Reading a nanobody interface, one variant at a time

The target is the UPF0235 protein HUU18_09860 from Phycisphaerae.

Target sequence: MGDKSGESRGDTRPGGCRIALRVVPGSRRDSIVGWLGERLKVKIAAPPQDGRANQGVIRLLARALGVSEKSVTIINGEHMPEKVVEIAGVDPAWARQRLEGEMSRG

Starting nanobody, numbered sequentially from its first residue: QVQLVESGGGLVQAEGSLRLSCLVSGDITFFAFMGWYRQAPGKQREFVARIFASGTINYADSVRGRFTISKDNSKKTLYLQMGSLQPEDTAVYYCRLKGDDDYWGQGTQVTVSS

Here is the predicted structure of the unmutated complex.
Amino acid sequence: MGDKSGESRGDTRPGGCRIALRVVPGSRRDSIVGWLGERLKVKIAAPPQDGRANQGVIRLLARALGVSEKSVTIINGEHMPEKVVEIAGVDPAWARQRLEGEMSRG
Amino acid sequence: QVQLVESGGGLVQAEGSLRLSCLVSGDITFFAFMGWYRQAPGKQREFVARIFASGTINYADSVRGRFTISKDNSKKTLYLQMGSLQPEDTAVYYCRLKGDDDYWGQGTQVTVSS
């Protein structure tokens, strides 16, 4: 755990992690693309309006990590392409490995 | 536009070694991973090895301990060092770069004779 972009300084709780994102809405399908610096780049099929892209982000991450959607909260950047999500009950190193597995699917 | 060009394939005796290279040309701003895949005649293309932008490396079980993937960012080149080669390693080997899009090379033939 470091002083990298997208992490809170109080971000030491066991079993939780925060992931900085770069979201591209209006894509052909939802996908986890790769790391752009410290931000996980994701493509979301839903348009950006009325919170639809945010729901797409929540669904995509929950499915990728095998957790409930309730465990995934957008804590910063609700209306910006650069977002931070908090995922309850997962270890950061485990989550990163799982997300890399999703990048290689296909 | 991104292009991948493999080289280093050829004919080698069993237990021999080869080093494959994959030169990346074009403008790459980021990628998720690069990797090697192979396809033997009449078989589906299969995963061999990959290296993520983070440095994480995966190998197929069939090559772990015999093959080594590496990259040289300054030369924009991905490598596959293949040791202890067996006839069942005979295949066309393909380089892959996965980023926003999925790029594949044309392949290089590796033939291992007994």

Every structure and every change in binding described here is computed; none has been measured.

Q: The first variant carries Met34 to Leu in CDR1, the first binding loop, and Ala53 to Gly in CDR2, the second. How does it compare with the starting nanobody?

A: Predicted binding is much stronger, so both mutations are carried forward. Residue 34 has no steady contact with the target before or after. Gly53 just reaches the target's Trp35, which Ala53 does not. Nearby, Phe31 gains a backbone-to-backbone hydrogen bond with Trp35, and Ser54 now packs against that same tryptophan. The smaller glycine may leave more room beside Trp35, but the mutations come together, so neither can be credited alone.

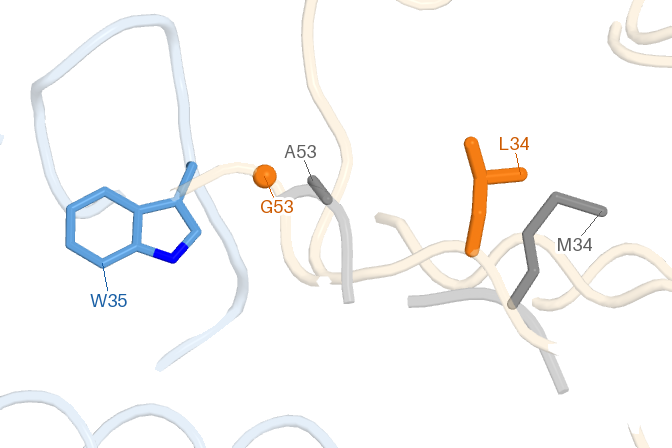
Close-up of Ala53 to Gly and Met34 to Leu, with the old side chains in gray, the new ones in orange and the target's Trp35 in blue. In every panel, a dashed line is a polar contact in that particular model; the text counts only contacts that most of the models share.

Q: Both mutations now fall in CDR2: Arg50 to Phe and Thr56 to Gly. What do they do to the running best?

A: The pair is predicted to be strongly deleterious, and the running best stays as it is. Arg50 packs on the target's Ser104, and Thr56 hydrogen-bonds to its Glu100. With Phe50 and Gly56 the model finds no dependable placement, so no new contacts can be read. Glycine has no side chain with which to replace threonine's hydrogen bond, which may be part of the loss.

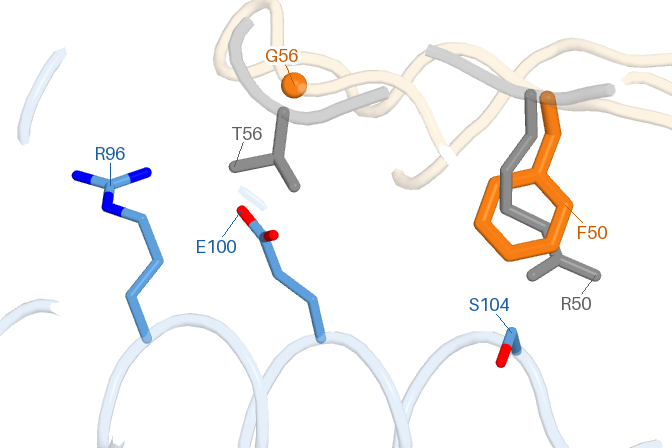
Close-up of Thr56 to Gly and Arg50 to Phe, with the target's Arg96, Glu100 and Ser104.

Q: Phe31 sits in CDR1, beside Phe30. What if it alone changes, Phe31 to Leu?

A: This variant comes out far behind in the prediction and is set aside. The backbone hydrogen bond between residue 31 and the target's Trp35 survives, as a bond that does not depend on the side chain can. What disappears is next door: Phe30 no longer packs on the target's Val33, Gly34 and Trp35. Perhaps the smaller, non-aromatic leucine supports its neighbor less well in this version of the loop.

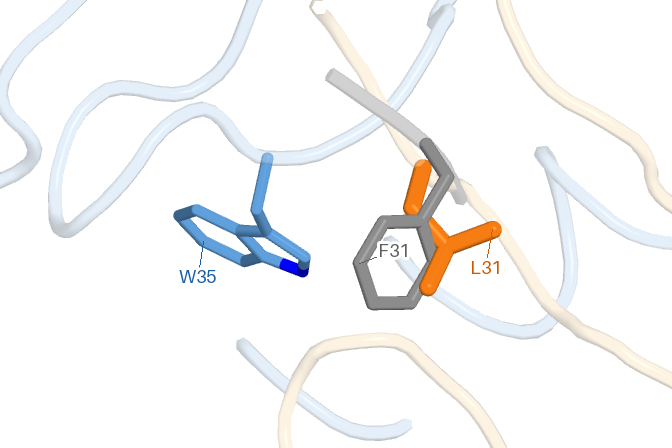
Close-up of Phe31 to Leu, with the target's Trp35.

Q: The next variant combines Phe30 to Tyr and Ala32 to Leu in CDR1 with Phe52 to Ile in CDR2. Does it improve on the running best?

A: It is much less likely to bind, by the model, and none of the three is kept. Phe30 lies over the target's Val33, Gly34, Trp35, Leu36 and Lys41; Ala32 touches Met103; Phe52 packs on Glu100 and Met103. None of the replacements is placed reliably. Isoleucine lacks the aromatic ring of Phe52, a possible factor, though the blame cannot be divided.

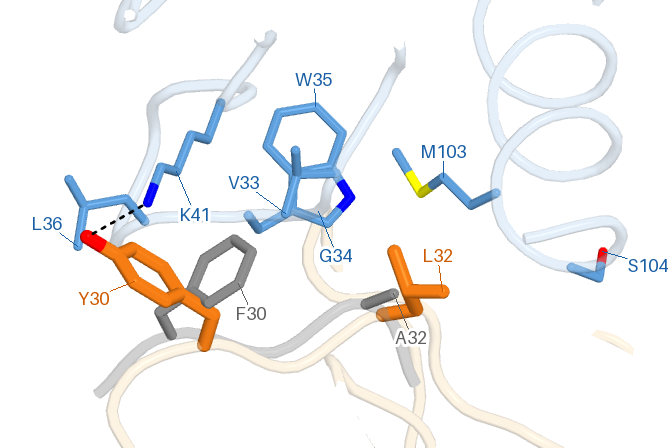
Close-up of Phe30 to Tyr and Ala32 to Leu, with target residues including Trp35, Leu36, Lys41 and Met103.

Q: Thr29 comes just before Phe30 in CDR1. What does a single mutation, Thr29 to Gly, do?

A: It is predicted to be beneficial, a plain gain, and Gly29 joins the running best. Residue 29 itself makes only slight contact with the target's Trp35 and Leu36 in either form. The larger shifts are around it: Phe30 gives up Val33 but now packs on Arg22 and Arg39, while Ser54 moves its packing from Trp35 to Arg96. Glycine's small size may give the loop freedom to settle this way.

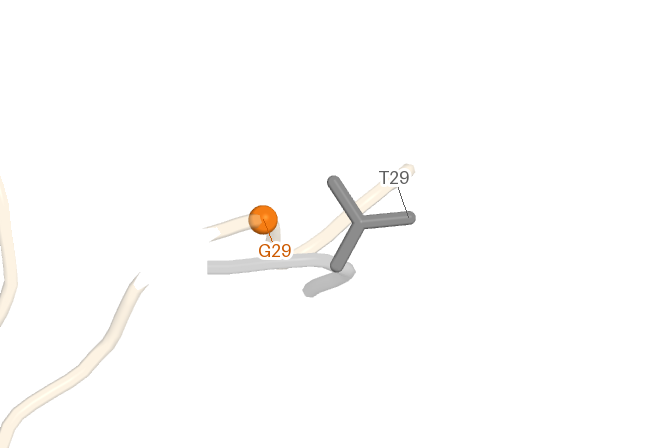
Close-up of Thr29 to Gly; no target residue is close enough to be drawn.

Q: Phe52 to Lys in CDR2 is paired with Asp100 to Tyr in CDR3, the third binding loop. How does this variant fare?

A: Predicted binding is far weaker, and the running best is unchanged. Phe52 packs on the target's Glu100, while the binder's Asp100 forms salt bridges with the target's Lys41 and Lys43. Neither new side chain has a trustworthy position. Tyrosine carries no negative charge to offer those lysines, a likely cost, but the effect of Lys52 cannot be separated from it.

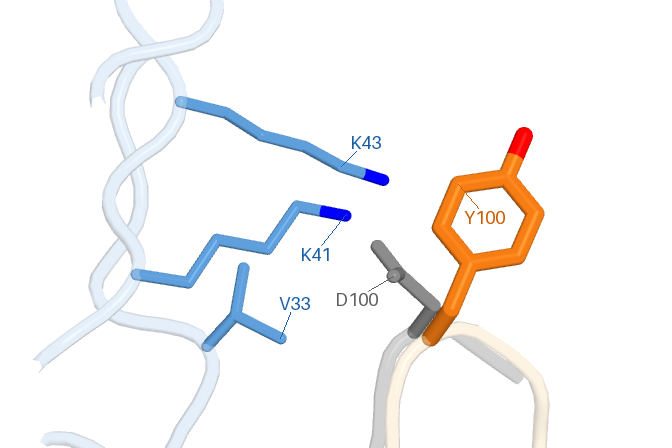
Close-up of Asp100 to Tyr, laid onto the earlier design's pose, with the target's Val33, Lys41 and Lys43.

Q: What happens when Phe31 to Leu in CDR1 is joined by Asp100 to Phe in CDR3?

A: The variant falls far behind the running best in the prediction, so neither mutation stays. Before the change, residue 31 shares a backbone hydrogen bond with the target's Trp35, and Asp100 bridges to Lys41 and Lys43. Afterward, neither residue is placed with any certainty. Phenylalanine, like tyrosine, cannot supply the negative charge, which probably matters beside two lysines.

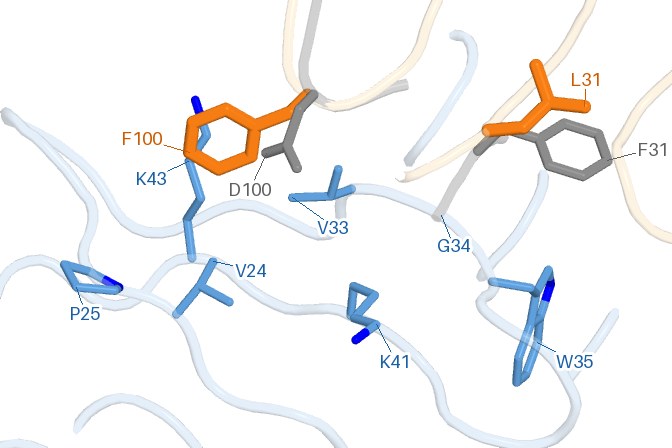
Close-up of Asp100 to Phe and Phe31 to Leu, with target residues including Val33, Trp35, Lys41 and Lys43.

Q: Two CDR1 phenylalanines change together: Phe30 to Leu and Phe33 to Arg. Is the target surface tolerant of this?

A: Not according to the model, which rates binding as far weaker; the running best holds. Phe30 spreads over the target's Arg22, Gly34, Trp35, Leu36, Arg39 and Lys41, and Phe33 packs on Ser104. No reliable pose emerges for Leu30 or Arg33. Both replacements give up an aromatic ring, which may explain the loss, though the variant does not show which matters more.

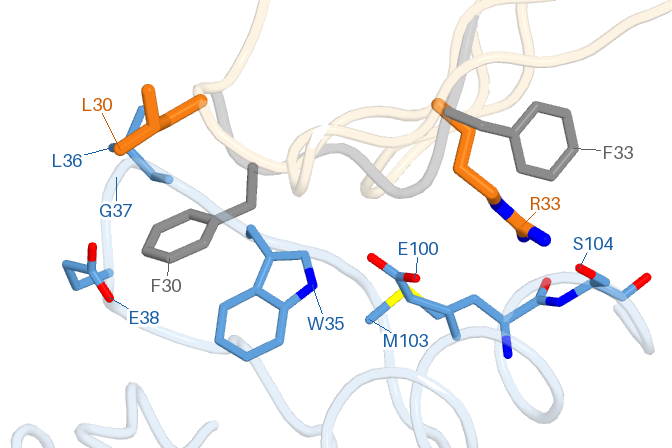
Close-up of Phe30 to Leu and Phe33 to Arg, laid onto the earlier design's pose, with target residues including Trp35, Leu36, Glu100 and Ser104.

Q: One mutation now falls in each loop: Phe30 to Val in CDR1, Thr56 to Asn in CDR2 and Asp100 to Trp in CDR3. What is the effect?

A: The combination is predicted to be severely deleterious, and nothing from it is carried forward. It replaces Phe30's broad packing around Trp35, Thr56's hydrogen bond to the target's Glu100, and the salt bridges from Asp100 to Lys41 and Lys43. None of the new residues can be located with confidence. Removing the charge at position 100 is a plausible contributor, but three changes at once hide their separate effects.

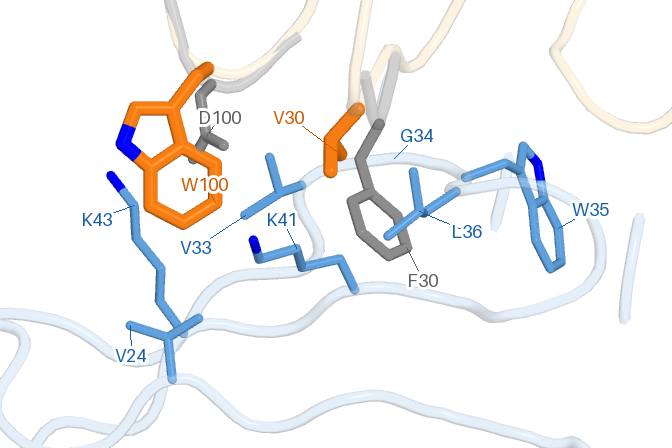
Close-up of Phe30 to Val and Asp100 to Trp, with target residues including Trp35, Leu36, Lys41 and Lys43.

Q: Neighbors in CDR1 change side by side: Phe30 to Ile and Phe31 to Tyr. How does the loop respond?

A: This variant is much less likely to bind, by the model, and the running best remains. Here the new contacts can be read. Ile30 still packs on the target's Gly34, Leu36 and Lys41 but loses Arg22, Trp35 and Arg39. Tyr31 only grazes Val33, Gly34 and Trp35, without the former backbone hydrogen bond. Ser54 regains packing on Trp35, evidently too little to compensate. Isoleucine's smaller, non-aromatic side chain may cover less of the surface.

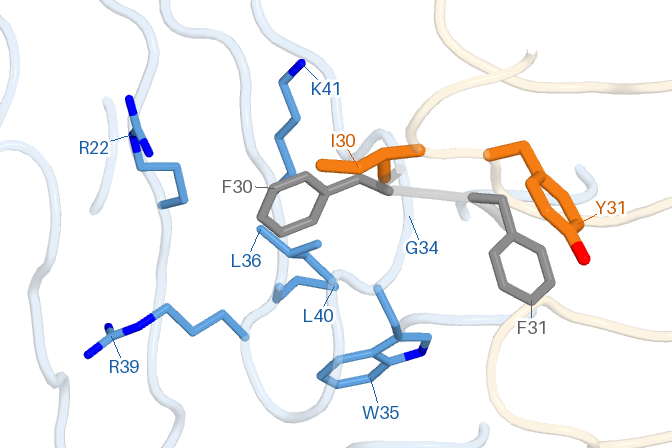
Close-up of Phe30 to Ile and Phe31 to Tyr, with target residues including Arg22, Trp35, Leu36, Arg39 and Lys41.

Q: Phe30 to Glu puts a negative charge in CDR1, near several positive target residues, while Gly99 to Ile adds bulk in CDR3. Does the pair help?

A: It comes out far behind in the prediction, and both mutations are dropped. Glu30 keeps packing only on the target's Trp35 and Leu36. Ile99 touches Val33 as lightly as Gly99 does. Elsewhere, Asp100 loses its salt bridge with Lys41, and Ser54 trades Arg96 for Trp35. A charged side chain may be a poor substitute for phenylalanine's nonpolar ring here, even with arginines and a lysine nearby.

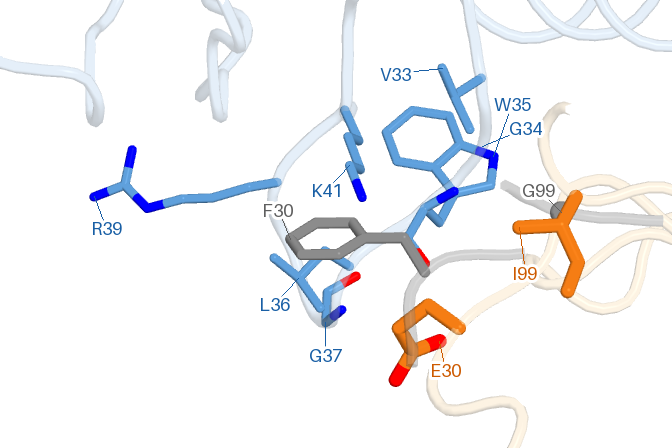
Close-up of Phe30 to Glu and Gly99 to Ile, with target residues including Val33, Trp35, Leu36, Arg39 and Lys41.

Q: What does Asp100 to Met in CDR3 do when nothing else changes?

A: Predicted binding drops sharply, and Asp100 stays in the running best. Because this mutation is alone, the loss belongs to position 100. Aspartate forms salt bridges with the target's Lys41 and Lys43; methionine has no settled position in the model. The simplest inference is that an uncharged side chain cannot replace aspartate's attraction to the lysines.

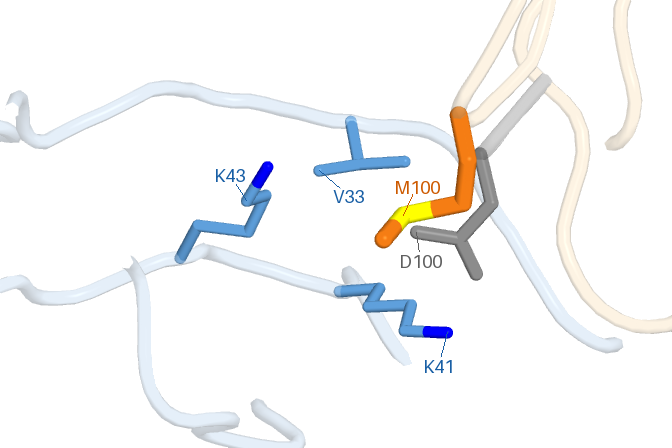
Close-up of Asp100 to Met, with the target's Val33, Lys41 and Lys43.

Q: Phe30 to Leu in CDR1, Thr56 to Asn in CDR2 and Gly99 to Asp in CDR3 are tried together. Where does this leave the binder?

A: It leaves it far weaker in the prediction, so the running best is untouched. Phe30's wide packing and Thr56's hydrogen bond to the target's Glu100 are both put at risk, while Gly99 only brushes Val33 to begin with. The model gives no firm placement for any replacement. Losing the ring at position 30 may contribute, but this variant cannot assign the damage.

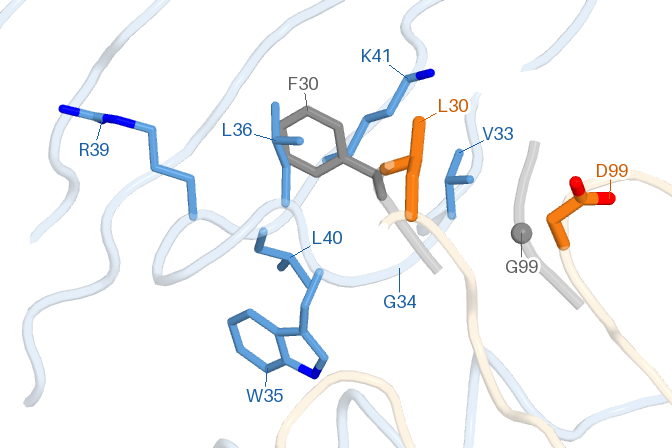
Close-up of Phe30 to Leu and Gly99 to Asp, with target residues including Val33, Trp35, Leu36 and Lys41.

Q: Gly29 to Leu and Phe30 to Tyr in CDR1 join Phe52 to Tyr in CDR2. Do two tyrosines serve as well as two phenylalanines?

A: The variant is predicted to bind far less well, and it is not adopted. Yet its contacts look healthy. Leu29 still lightly touches the target's Trp35 and Leu36, Tyr30 packs on all the residues Phe30 does, and Tyr52 keeps Glu100 while adding packing and a hydrogen bond to Ser104. The contacts do not explain this result, and the mutations cannot be judged separately.

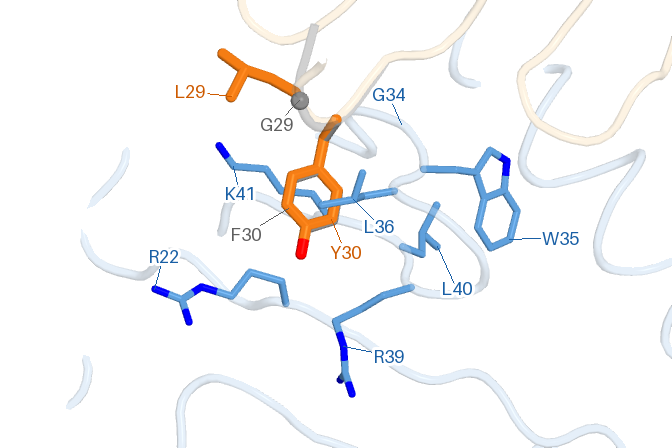
Close-up of Phe30 to Tyr and Gly29 to Leu, with target residues including Arg22, Trp35, Leu36, Arg39 and Lys41.

Q: Phe33 to Met in CDR1 is combined with Ser54 to Tyr in CDR2. What does the model make of it?

A: It predicts much weaker binding, and the running best carries on unchanged. Phe33 packs on the target's Ser104; Ser54 packs on Arg96 and hydrogen-bonds to Glu100. Neither Met33 nor Tyr54 is positioned convincingly. Tyrosine is far bulkier than serine and may not fit the same small space, but the change at position 33 could matter just as much.

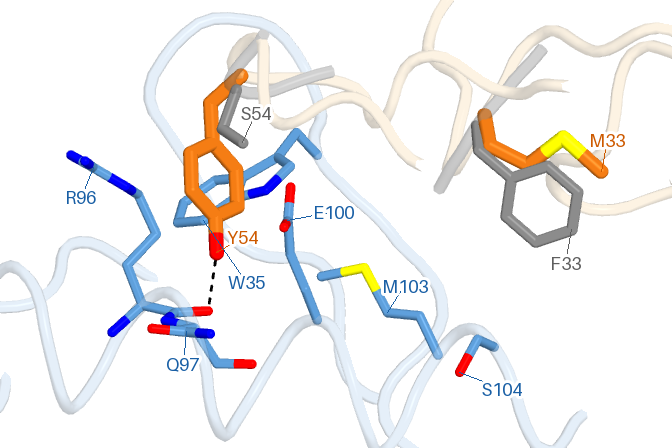
Close-up of Ser54 to Tyr and Phe33 to Met, with target residues including Arg96, Glu100, Met103 and Ser104.

Q: Gly99 in CDR3 is next to Asp100. What if it alone becomes larger, Gly99 to Leu?

A: The mutation is predicted to be deleterious, a plain loss rather than a large one, and Gly99 is retained. Leu99 touches the target's Val33 no more firmly than glycine does. Ser54 gains packing on Trp35 and Thr56 gains packing on Glu100, so the listed contacts do not account for the drop. Extra bulk beside Asp100 may be unwelcome, but that is only an inference.

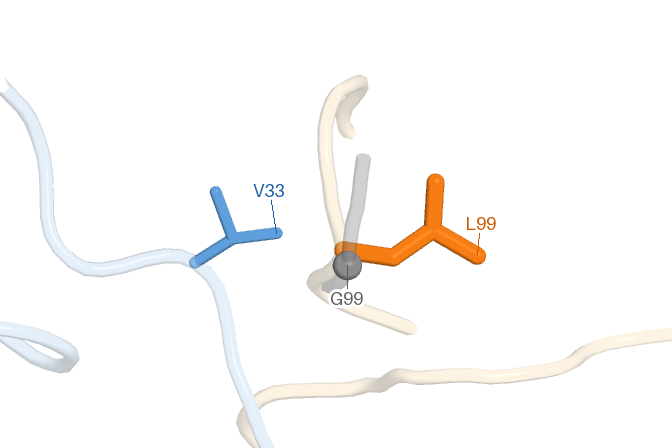
Close-up of Gly99 to Leu, with the target's Val33.

Q: Three CDR1 mutations arrive together: Phe31 to Leu, Ala32 to Gly and Phe33 to Tyr. How does the reshaped loop compare?

A: It comes out ahead in the prediction, by a plain margin, and all three are carried forward. Leu31 keeps the backbone hydrogen bond with the target's Trp35. Gly32 exchanges Ala32's packing on Met103 for slight contacts, while Tyr33 packs on both Met103 and Ser104. Arg50 packs on Ser104 again, and Ser54 adds a hydrogen bond from its backbone to Glu100. Against this, Thr56 loses its hydrogen bond to Glu100, and Asp100 keeps Lys41 but not Lys43. Tyrosine retains an aromatic ring and adds a polar group, which may suit this mixed patch, though the gain belongs to the trio.

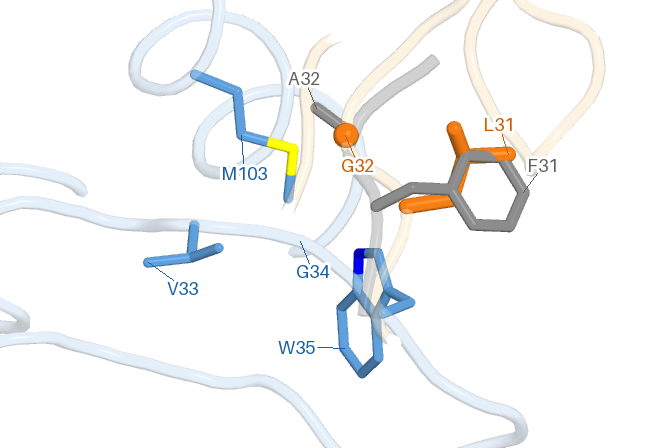
Close-up of Phe31 to Leu and Ala32 to Gly, with the target's Val33, Gly34, Trp35 and Met103.

Q: Tyr33 to Asn in CDR1 is tested with Gly99 to Phe and Asp100 to Leu in CDR3. Does the running best gain from them?

A: No: predicted binding is far weaker, and all three are rejected. Tyr33 packs on the target's Met103 and Ser104, Gly99 skims Val33, and Asp100 holds a salt bridge with Lys41. The replacements have no dependable positions. Leucine cannot provide aspartate's charge, a probable part of the loss, while the shares due to Asn33 and Phe99 remain unknown.

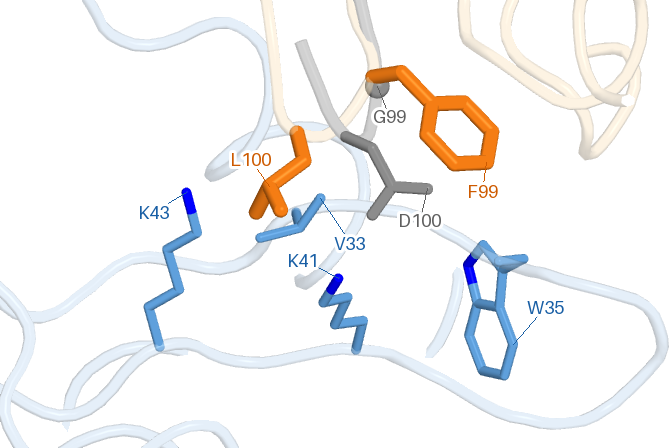
Close-up of Asp100 to Leu and Gly99 to Phe, laid onto the earlier design's pose, with the target's Val33, Trp35, Lys41 and Lys43.

The overall best is therefore the running best with Gly29, Leu31, Gly32, Tyr33, Leu34 and Gly53. Its binding is predicted to be much stronger than the starting nanobody's.

Final nanobody sequence: QVQLVESGGGLVQAEGSLRLSCLVSGDIGFLGYLGWYRQAPGKQREFVARIFGSGTINYADSVRGRFTISKDNSKKTLYLQMGSLQPEDTAVYYCRLKGDDDYWGQGTQVTVSS

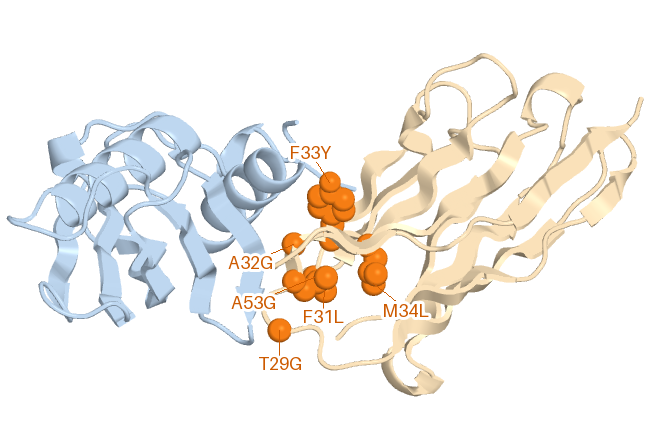
The whole final complex, with the target in pale blue, the binder in pale orange and the side chains that differ from the start as orange spheres.

What does this target want from a binder? The predictions favor a negative charge at binder position 100, facing the target's Lys41. Methionine alone is enough to bring a large predicted loss, and every variant with another uncharged residue there also falls far behind. They also favor phenylalanine at position 30, spread over the target's Arg22, Gly34, Trp35, Leu36, Arg39 and Lys41. Leucine, isoleucine, valine, glutamate and tyrosine all appear in much weaker variants, though always alongside other mutations.

Around the target's Glu100, Met103 and Ser104, an aromatic residue at position 33 looks suitable: phenylalanine serves, and tyrosine belongs to the best design. Keeping Phe52, Arg50 and the small, polar Ser54 is also favored, with less certainty, because their replacements are never tested alone. Thr56 is less clear still: variants that change it do badly, yet its hydrogen bond is absent from the best design.

Small residues matter too. Gly29 is beneficial by itself, and Gly53 arrives with a large gain shared with Leu34. Gly99 is best left alone, since leucine there is deleterious and larger residues appear only in weaker variants. Position 31 depends on its surroundings: leucine is harmful alone in an earlier version of the loop, yet part of a gain beside Gly32 and Tyr33. Finally, contacts are a guide, not a guarantee, as the variant with tyrosine at both 30 and 52 shows by keeping its packing and still being predicted to bind far less well.